The target is an ATP-dependent zinc protease from Cyclobacteriaceae.

Target sequence: MKIIGRKERIHLPDWGVKNIIAKVDTGAYTSSIHCSHIAVDDGGVLHFVVLDPSHKQYKNTVQQTSTYEVKKVTSSSGQSEMRYKVKTRVVIFEEEIEAEFTLTNRSEMKYPILLGRKLLKGRFLVDVSKMYLAKKSKRTAL

Starting nanobody, numbered sequentially along the chain: QVQLVETGGGLVQPGGSLRLSCTASGFTISDYWMTWYRQAPGKQRELVAVITDSGSATNYTDSVRGRFTISRDNTKNMVYLQMNSLKPEDTAVYYCNVLSRRSWGQGTQVTVSS

Backbone model:
Amino acid sequence: MKIIGRKERIHLPDWGVKNIIAKVDTGAYTSSIHCSHIAVDDGGVLHFVVLDPSHKQYKNTVQQTSTYEVKKVTSSSGQSEMRYKVKTRVVIFEEEIEAEFTLTNRSEMKYPILLGRKLLKGRFLVDVSKMYLAKKSKRTAL
Amino acid sequence: QVQLVETGGGLVQPGGSLRLSCTASGFTISDYWMTWYRQAPGKQRELVAVITDSGSATNYTDSVRGRFTISRDNTKNMVYLQMNSLKPEDTAVYYCNVLSRRSWGQGTQVTVSS
Repeated sequence: MKIIGRKERIHLPDWGVKNIIAKVDTGAYTSSIHCSHIAVDDGGVLHFVVLDPSHKQYKNTVQQTSTYEVKKVTSSSGQSEMRYKVKTRVVIFEEEIEAEFTLTNRSEMKYPILLGRKLLKGRFLVDVSKMYLAKKSKRTAL
Repeated sequence: QVQLVETGGGLVQPGGSLRLSCTASGFTISDYWMTWYRQAPGKQRELVAVITDSGSATNYTDSVRGRFTISRDNTKNMVYLQMNSLKPEDTAVYYCNVLSRRSWGQGTQVTVSS
């Protein structure tokens, strides 16, 4: 198993996102990514915009998919919201991983991508004293 | 009454340009993602372009990418489709709509023919 630091640089090639910092979050089961816009059309197609203009990797492009999961999530305050989960390729340590991301709209987050236990399990051991162990050698191959 | 009225269609030669307008009344478009669809005779309606509520992000079907531009003016409650380098296969009735809405206006006819 490879060692992953508390933060790593990753690529999301399906969404044109390169060399973005993702924070490892062992408190979360499913990975998450900030999306500035999320909507479903009348045909059931999910439309979303990955990141927002404050991020260098922002690609002002609407993504769409017919393949996604929806979960109703109730907060500790009793409020319910719909959460969408999509699959995409993640490139880290020169390897492609198909991973699931919950789409979240949180403009104030410093790290827009969190890597959860579902992605980490069976693949990585987390060393919280380290970061950016996956950097550099394959960024140019995308 | 929620209404979306499409204008600006017409007959144009191949390689020509048209600008379609969509005027919304009875609601404020600033809260909604807006779309252009088109329907050629005997074919299903297809998504042409989409724009977010703020106008910050767009997308297009592959056959029009680089030739068509969706835009919006939330202060005038209007959506536009600039169509350049028109081809005969762009001939269709064009409709604007809110992304999730199921009812349609009359549309505006675009005919590209020599």

All structures and mutation effects described here are computed predictions, not measurements.

The first trial is S54Y, in the binder's CDR2, and its predicted affinity is lower than that of the starting design. S54 only grazes target H37. Tyrosine offers a larger surface, but in this sequence the model cannot place the binder reliably, so no contacts explain the loss.

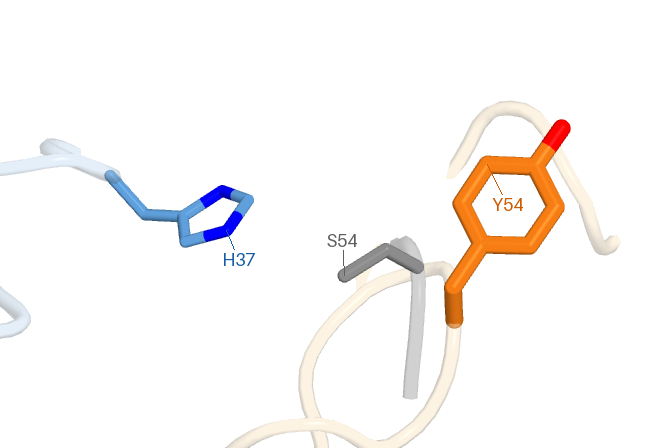
S54Y beside target H37, with the old side chain in gray, the new one in orange and target residues in blue. Dashes in these pictures mark polar contacts in a single prediction; a bond that most other predictions lack is treated as absent in the text.

At the same position, S54L also reduces predicted affinity. Leucine replaces the serine hydroxyl near target H37 with a branched hydrocarbon, and the binding mode again becomes uncertain. The starting design remains the current lead.

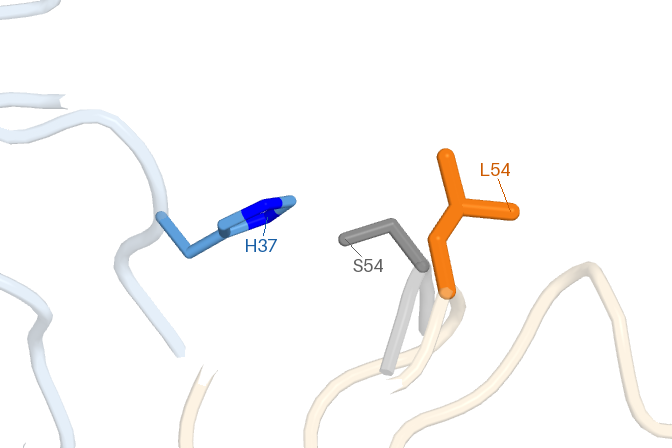
S54L next to target H37.

By the model's reckoning, the CDR3 variant L99D is a much weaker binder than the current lead. L99 rests against target A39, D41 and H47, whereas the variant has no dependable pose. Aspartate probably both removes useful nonpolar surface and brings a negative charge close to target D41.

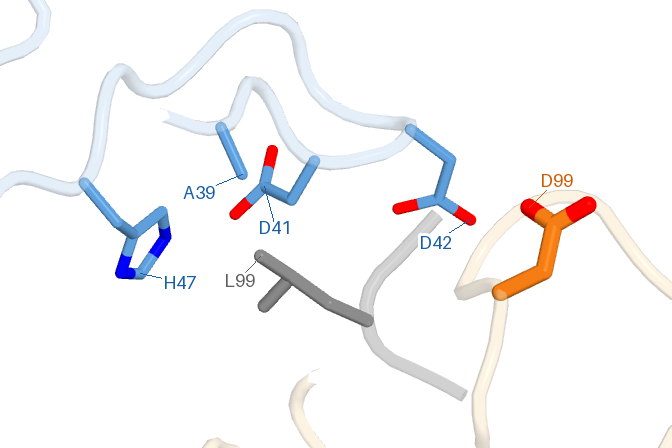
L99D laid onto the earlier design's pose, with target A39, D41, D42 and H47.

The effect of L99K on predicted binding is strongly unfavorable. Lysine could in principle pair with target D41, yet no convincing complex emerges. With both charges failing, the likelier common cause is the loss of leucine's hydrophobic packing.

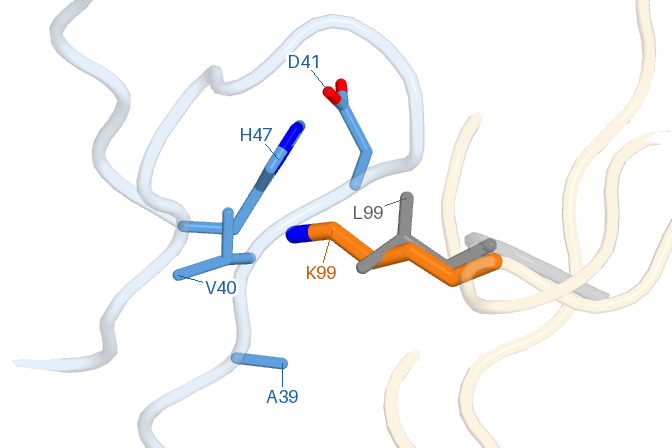
L99K superposed on the earlier design's pose, with target A39, V40, D41 and H47.

Further along CDR3, R102S has a predicted affinity similar to the current lead's. Arginine and serine each make only marginal contact with target D42, so the positive charge seems to contribute little in this design. The mutation is not kept.

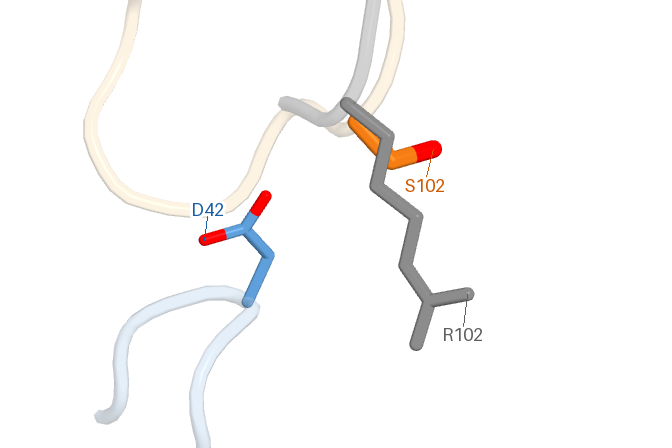
R102S near target D42.

Back in CDR2, D53S sharply reduces predicted affinity. D53 forms a hydrogen bond with target H37, and with serine the model finds no trustworthy placement. Serine can also form hydrogen bonds, but it is shorter and uncharged, which suggests that the reach or charge of the carboxylate matters.

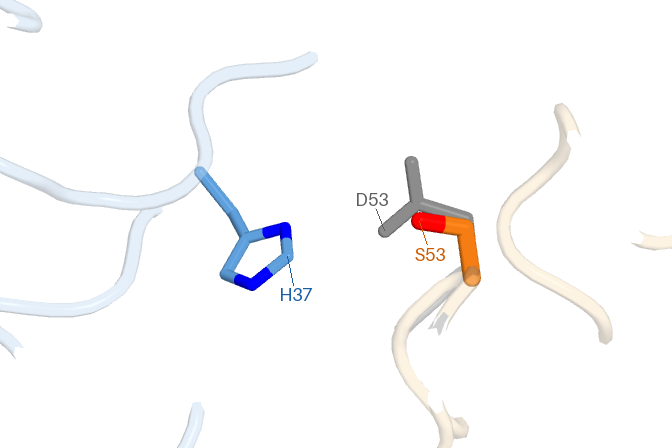
D53S laid onto the earlier design's pose, with target H37.

The model rates the neighboring CDR2 mutation T52V a stronger binder than the current lead. Valine has nearly the shape of threonine, with a methyl in place of the hydroxyl, and both lie against target H37. A fully nonpolar side chain may suit this contact better, enough to outweigh the loss of a hydrogen bond from binder S56 to that histidine. The T52V design becomes the current lead.

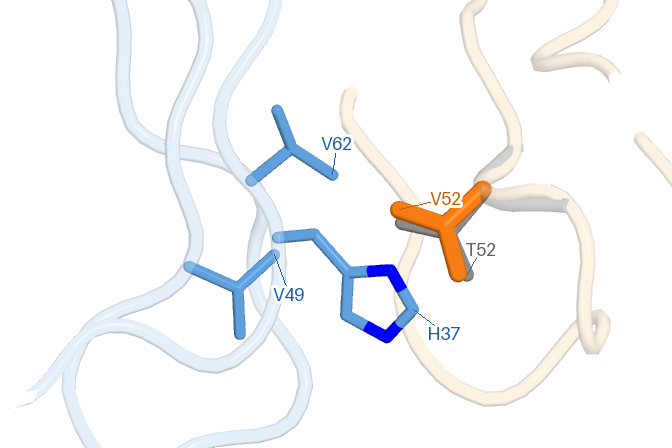
T52V with target H37, V49 and V62.

On this background, D53K is highly unfavorable for predicted binding. The variant has no reliable pose to replace the one in which D53 bonds to target H37. Lysine reverses the charge and cannot accept a hydrogen bond through its side chain. Together with the serine result, this points to a preference for an acid beside the histidine.

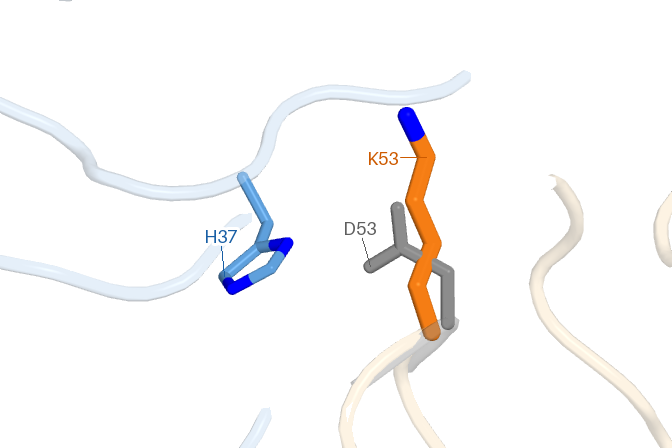
D53K superposed on the earlier design's pose, with target H37.

The CDR2 double mutant D53E/T58H has higher predicted affinity than the current lead. Glutamate retains the carboxylate, one carbon further out, and still hydrogen bonds to target H37. Binder H58 makes the same backbone-to-backbone hydrogen bonds with target N60 and V62 as the threonine does. These unchanged contacts do not explain the gain, and neither mutation is tested alone, so neither can take the credit. Both are carried forward with T52V.

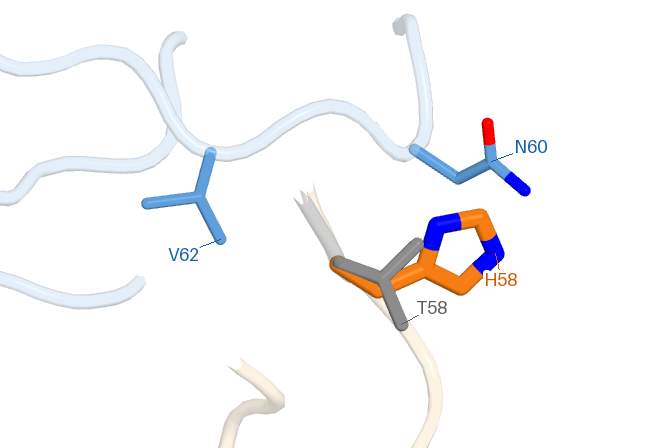
The T58H mutation of the pair, with target N60 and V62.

Next, A57P in CDR2 greatly reduces predicted affinity. A57 nestles against target V49 and N60, and proline leaves the binder without a well-defined position. Its ring adds bulk, restricts the backbone and removes an amide hydrogen, any of which could disturb the backbone pairing next door at binder H58.

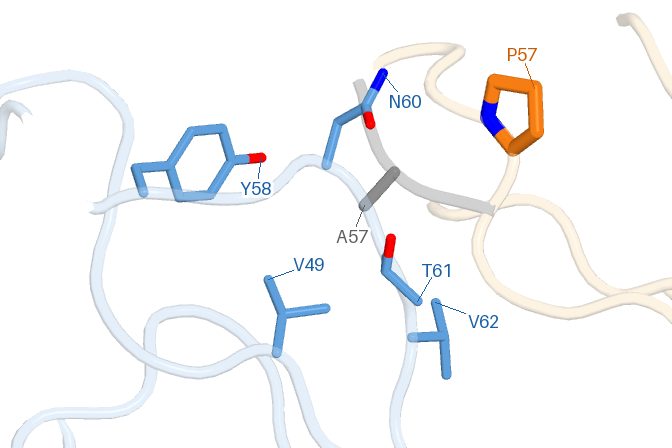
A57P laid onto the earlier design's pose, with target V49, Y58, N60, T61 and V62.

According to the model, S100P in CDR3 binds far more weakly than the current lead. S100 lightly brushes target V40, D41 and D42, while proline makes no consistent contact. Such faint contacts seem too small to account for the drop. Proline may instead distort the loop that presents binder L99.

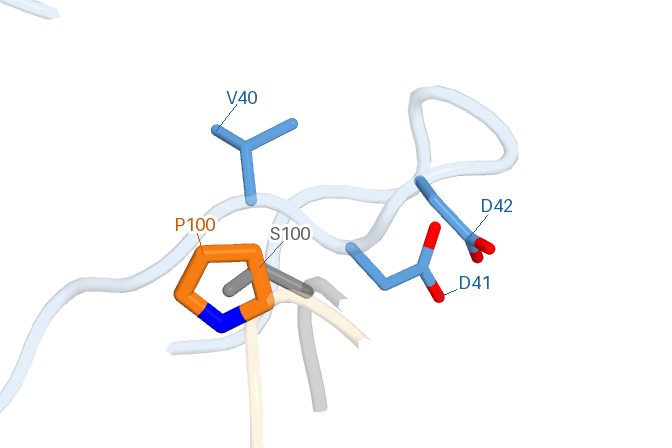
S100P near target V40, D41 and D42.

The computed effect of A57S is unfavorable. Serine keeps alanine's packing against target V49 and N60 and adds a hydrogen bond to target Y58. One possible reading is that fitting a hydroxyl into a tight, partly nonpolar space costs more than the new bond returns.

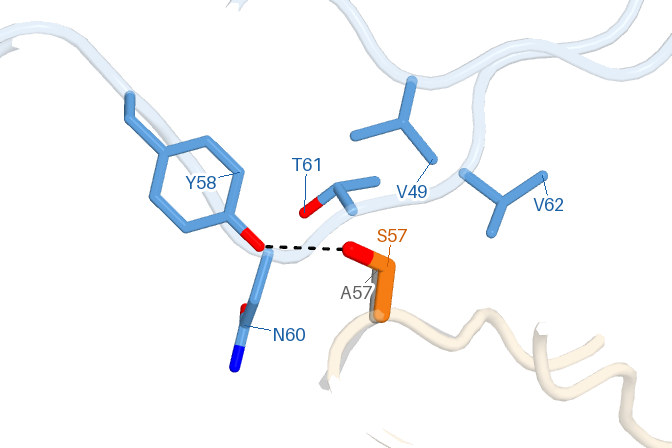
A57S among target V49, Y58, N60, T61 and V62.

Variant N59D, at the end of the same CDR2 stretch, has much lower predicted affinity than the current lead. N59 touches target V62 and hydrogen bonds to its backbone. Aspartate keeps the packing but loses the bond, probably because it lacks the amide NH2 needed to donate to a backbone carbonyl. A salt bridge appears between binder R102 and target D42, but does not compensate.

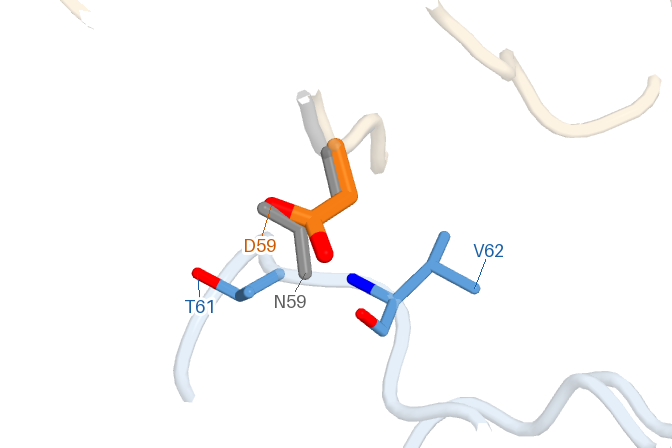
N59D with target T61 and V62.

The A57G mutation lowers predicted affinity. Without the methyl group, the packing against target V49 and N60 gives way to glancing contacts with target Y58, N60 and V62. Binder L99 also loses its contact with target A39. Glycine likely leaves a small gap and makes the backbone more flexible.

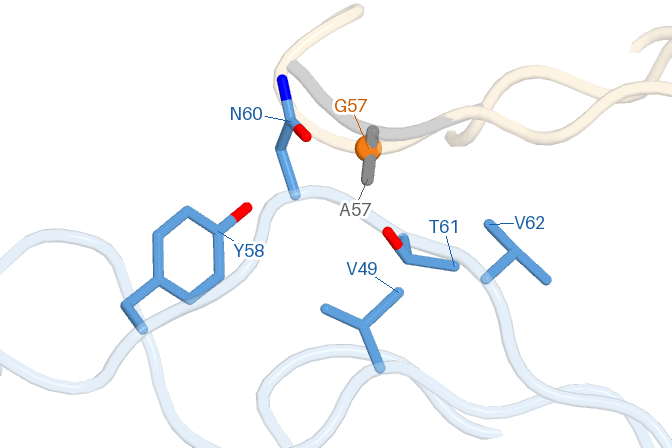
A57G with target V49, Y58, N60, T61 and V62.

By the model's estimate, A57V is a much weaker binder than the current lead. Valine is nonpolar like alanine, but the fit against target V49 and N60 is replaced by an uncertain pose. Taken with proline, serine and glycine, this suggests a space sized for one methyl group.

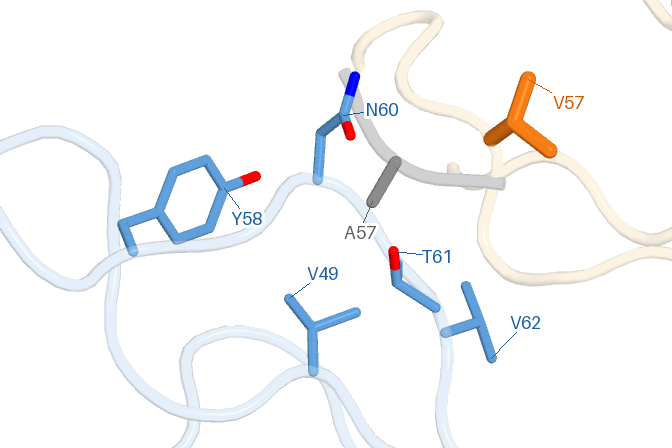
A57V superposed on the earlier design's pose, with target V49, Y58, N60, T61 and V62.

In CDR3, L99N is strongly unfavorable for predicted binding. In the current lead, L99 packs against target A39, D41 and H47, and its backbone hydrogen bonds to that of target D42. Asparagine is close in size and uncharged, yet gives no credible complex. Charge alone therefore seems not to explain the aspartate and lysine results, since all three replacements give up a hydrophobic side chain.

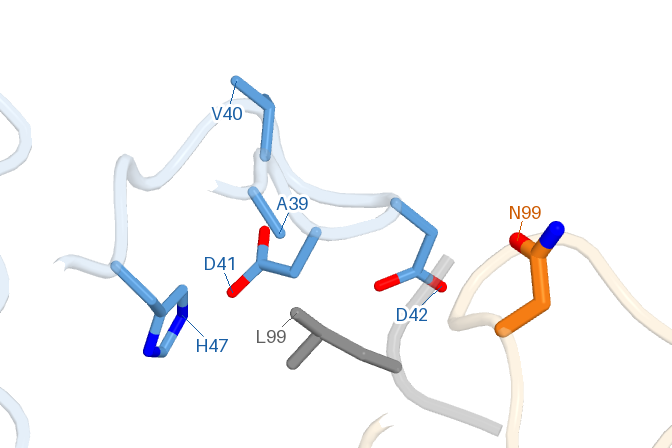
L99N laid onto the earlier design's pose, with target A39, V40, D41, D42 and H47.

Tried again, now on top of T52V/D53E/T58H, S54Y has higher predicted affinity than the current lead and is kept. S54 has no persistent target contact here. Y54 lies against target H37, hydrogen bonds to it through a backbone contact, and forms another hydrogen bond with the backbone of target S36. Elsewhere, binder S56 and the backbone of binder A57 gain hydrogen bonds to target N60, and binder R102 forms a salt bridge with target D42, while binder L99 loses contact with target A39. The same mutation fares worse in the first trial, so its value depends on context. The intervening mutations may position CDR2 so that the ring can settle, though the trials do not show which of them matters.

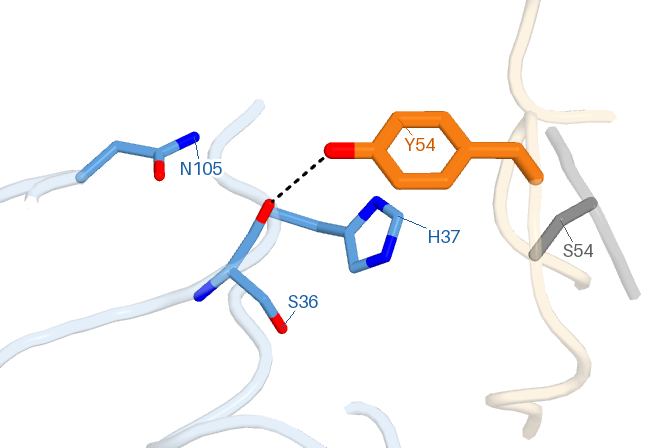
S54Y with target S36 and H37.

The best design overall carries T52V/D53E/S54Y/T58H. It has a confidently modelled interface and is predicted to bind far better than the starting nanobody.

Final sequence: QVQLVETGGGLVQPGGSLRLSCTASGFTISDYWMTWYRQAPGKQRELVAVIVEYGSAHNYTDSVRGRFTISRDNTKNMVYLQMNSLKPEDTAVYYCNVLSRRSWGQGTQVTVSS

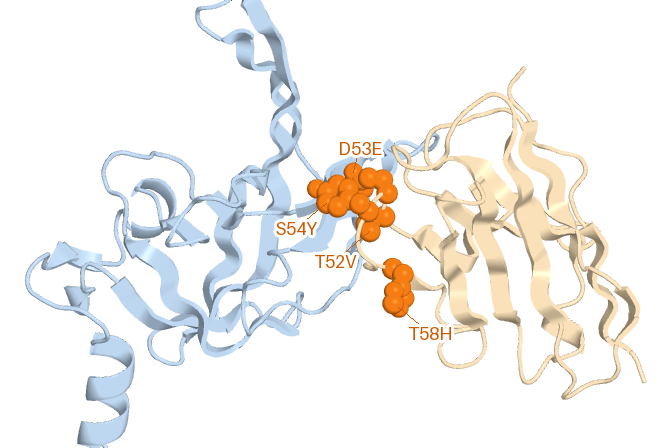
The final complex, with the target in pale blue, the binder in pale orange and the side chains that differ from the start as orange spheres.

The predictions favor a binder that surrounds target H37 with CDR2. That means a nonpolar valine at binder position 52, an acid at 53 and, in the company of the other retained mutations, a tyrosine at 54. Binder W33 spans target H37, I38, A39, H47 and V62, and binder V50 touches target V62, although neither is varied in these trials.

Along target N60 to V62, the model favors backbone pairing at binder position 58, which both threonine and histidine support. It prefers alanine at 57, where a methyl fits against target V49, and asparagine at 59, where the amide can donate a hydrogen bond. In CDR3 it favors hydrophobic leucine at 99, against target D41 and H47. The salt bridge from binder R102 is of uncertain value, because that position is tested only in a design without it.

The predictions argue against polar or charged residues at binder position 99, serine or lysine at 53, aspartate at 59, proline at 100, and side chains larger or smaller than alanine at 57. An added hydrogen bond or salt bridge does not guarantee a predicted gain, and a mutation that fails early can be worth retesting once its neighbors have changed.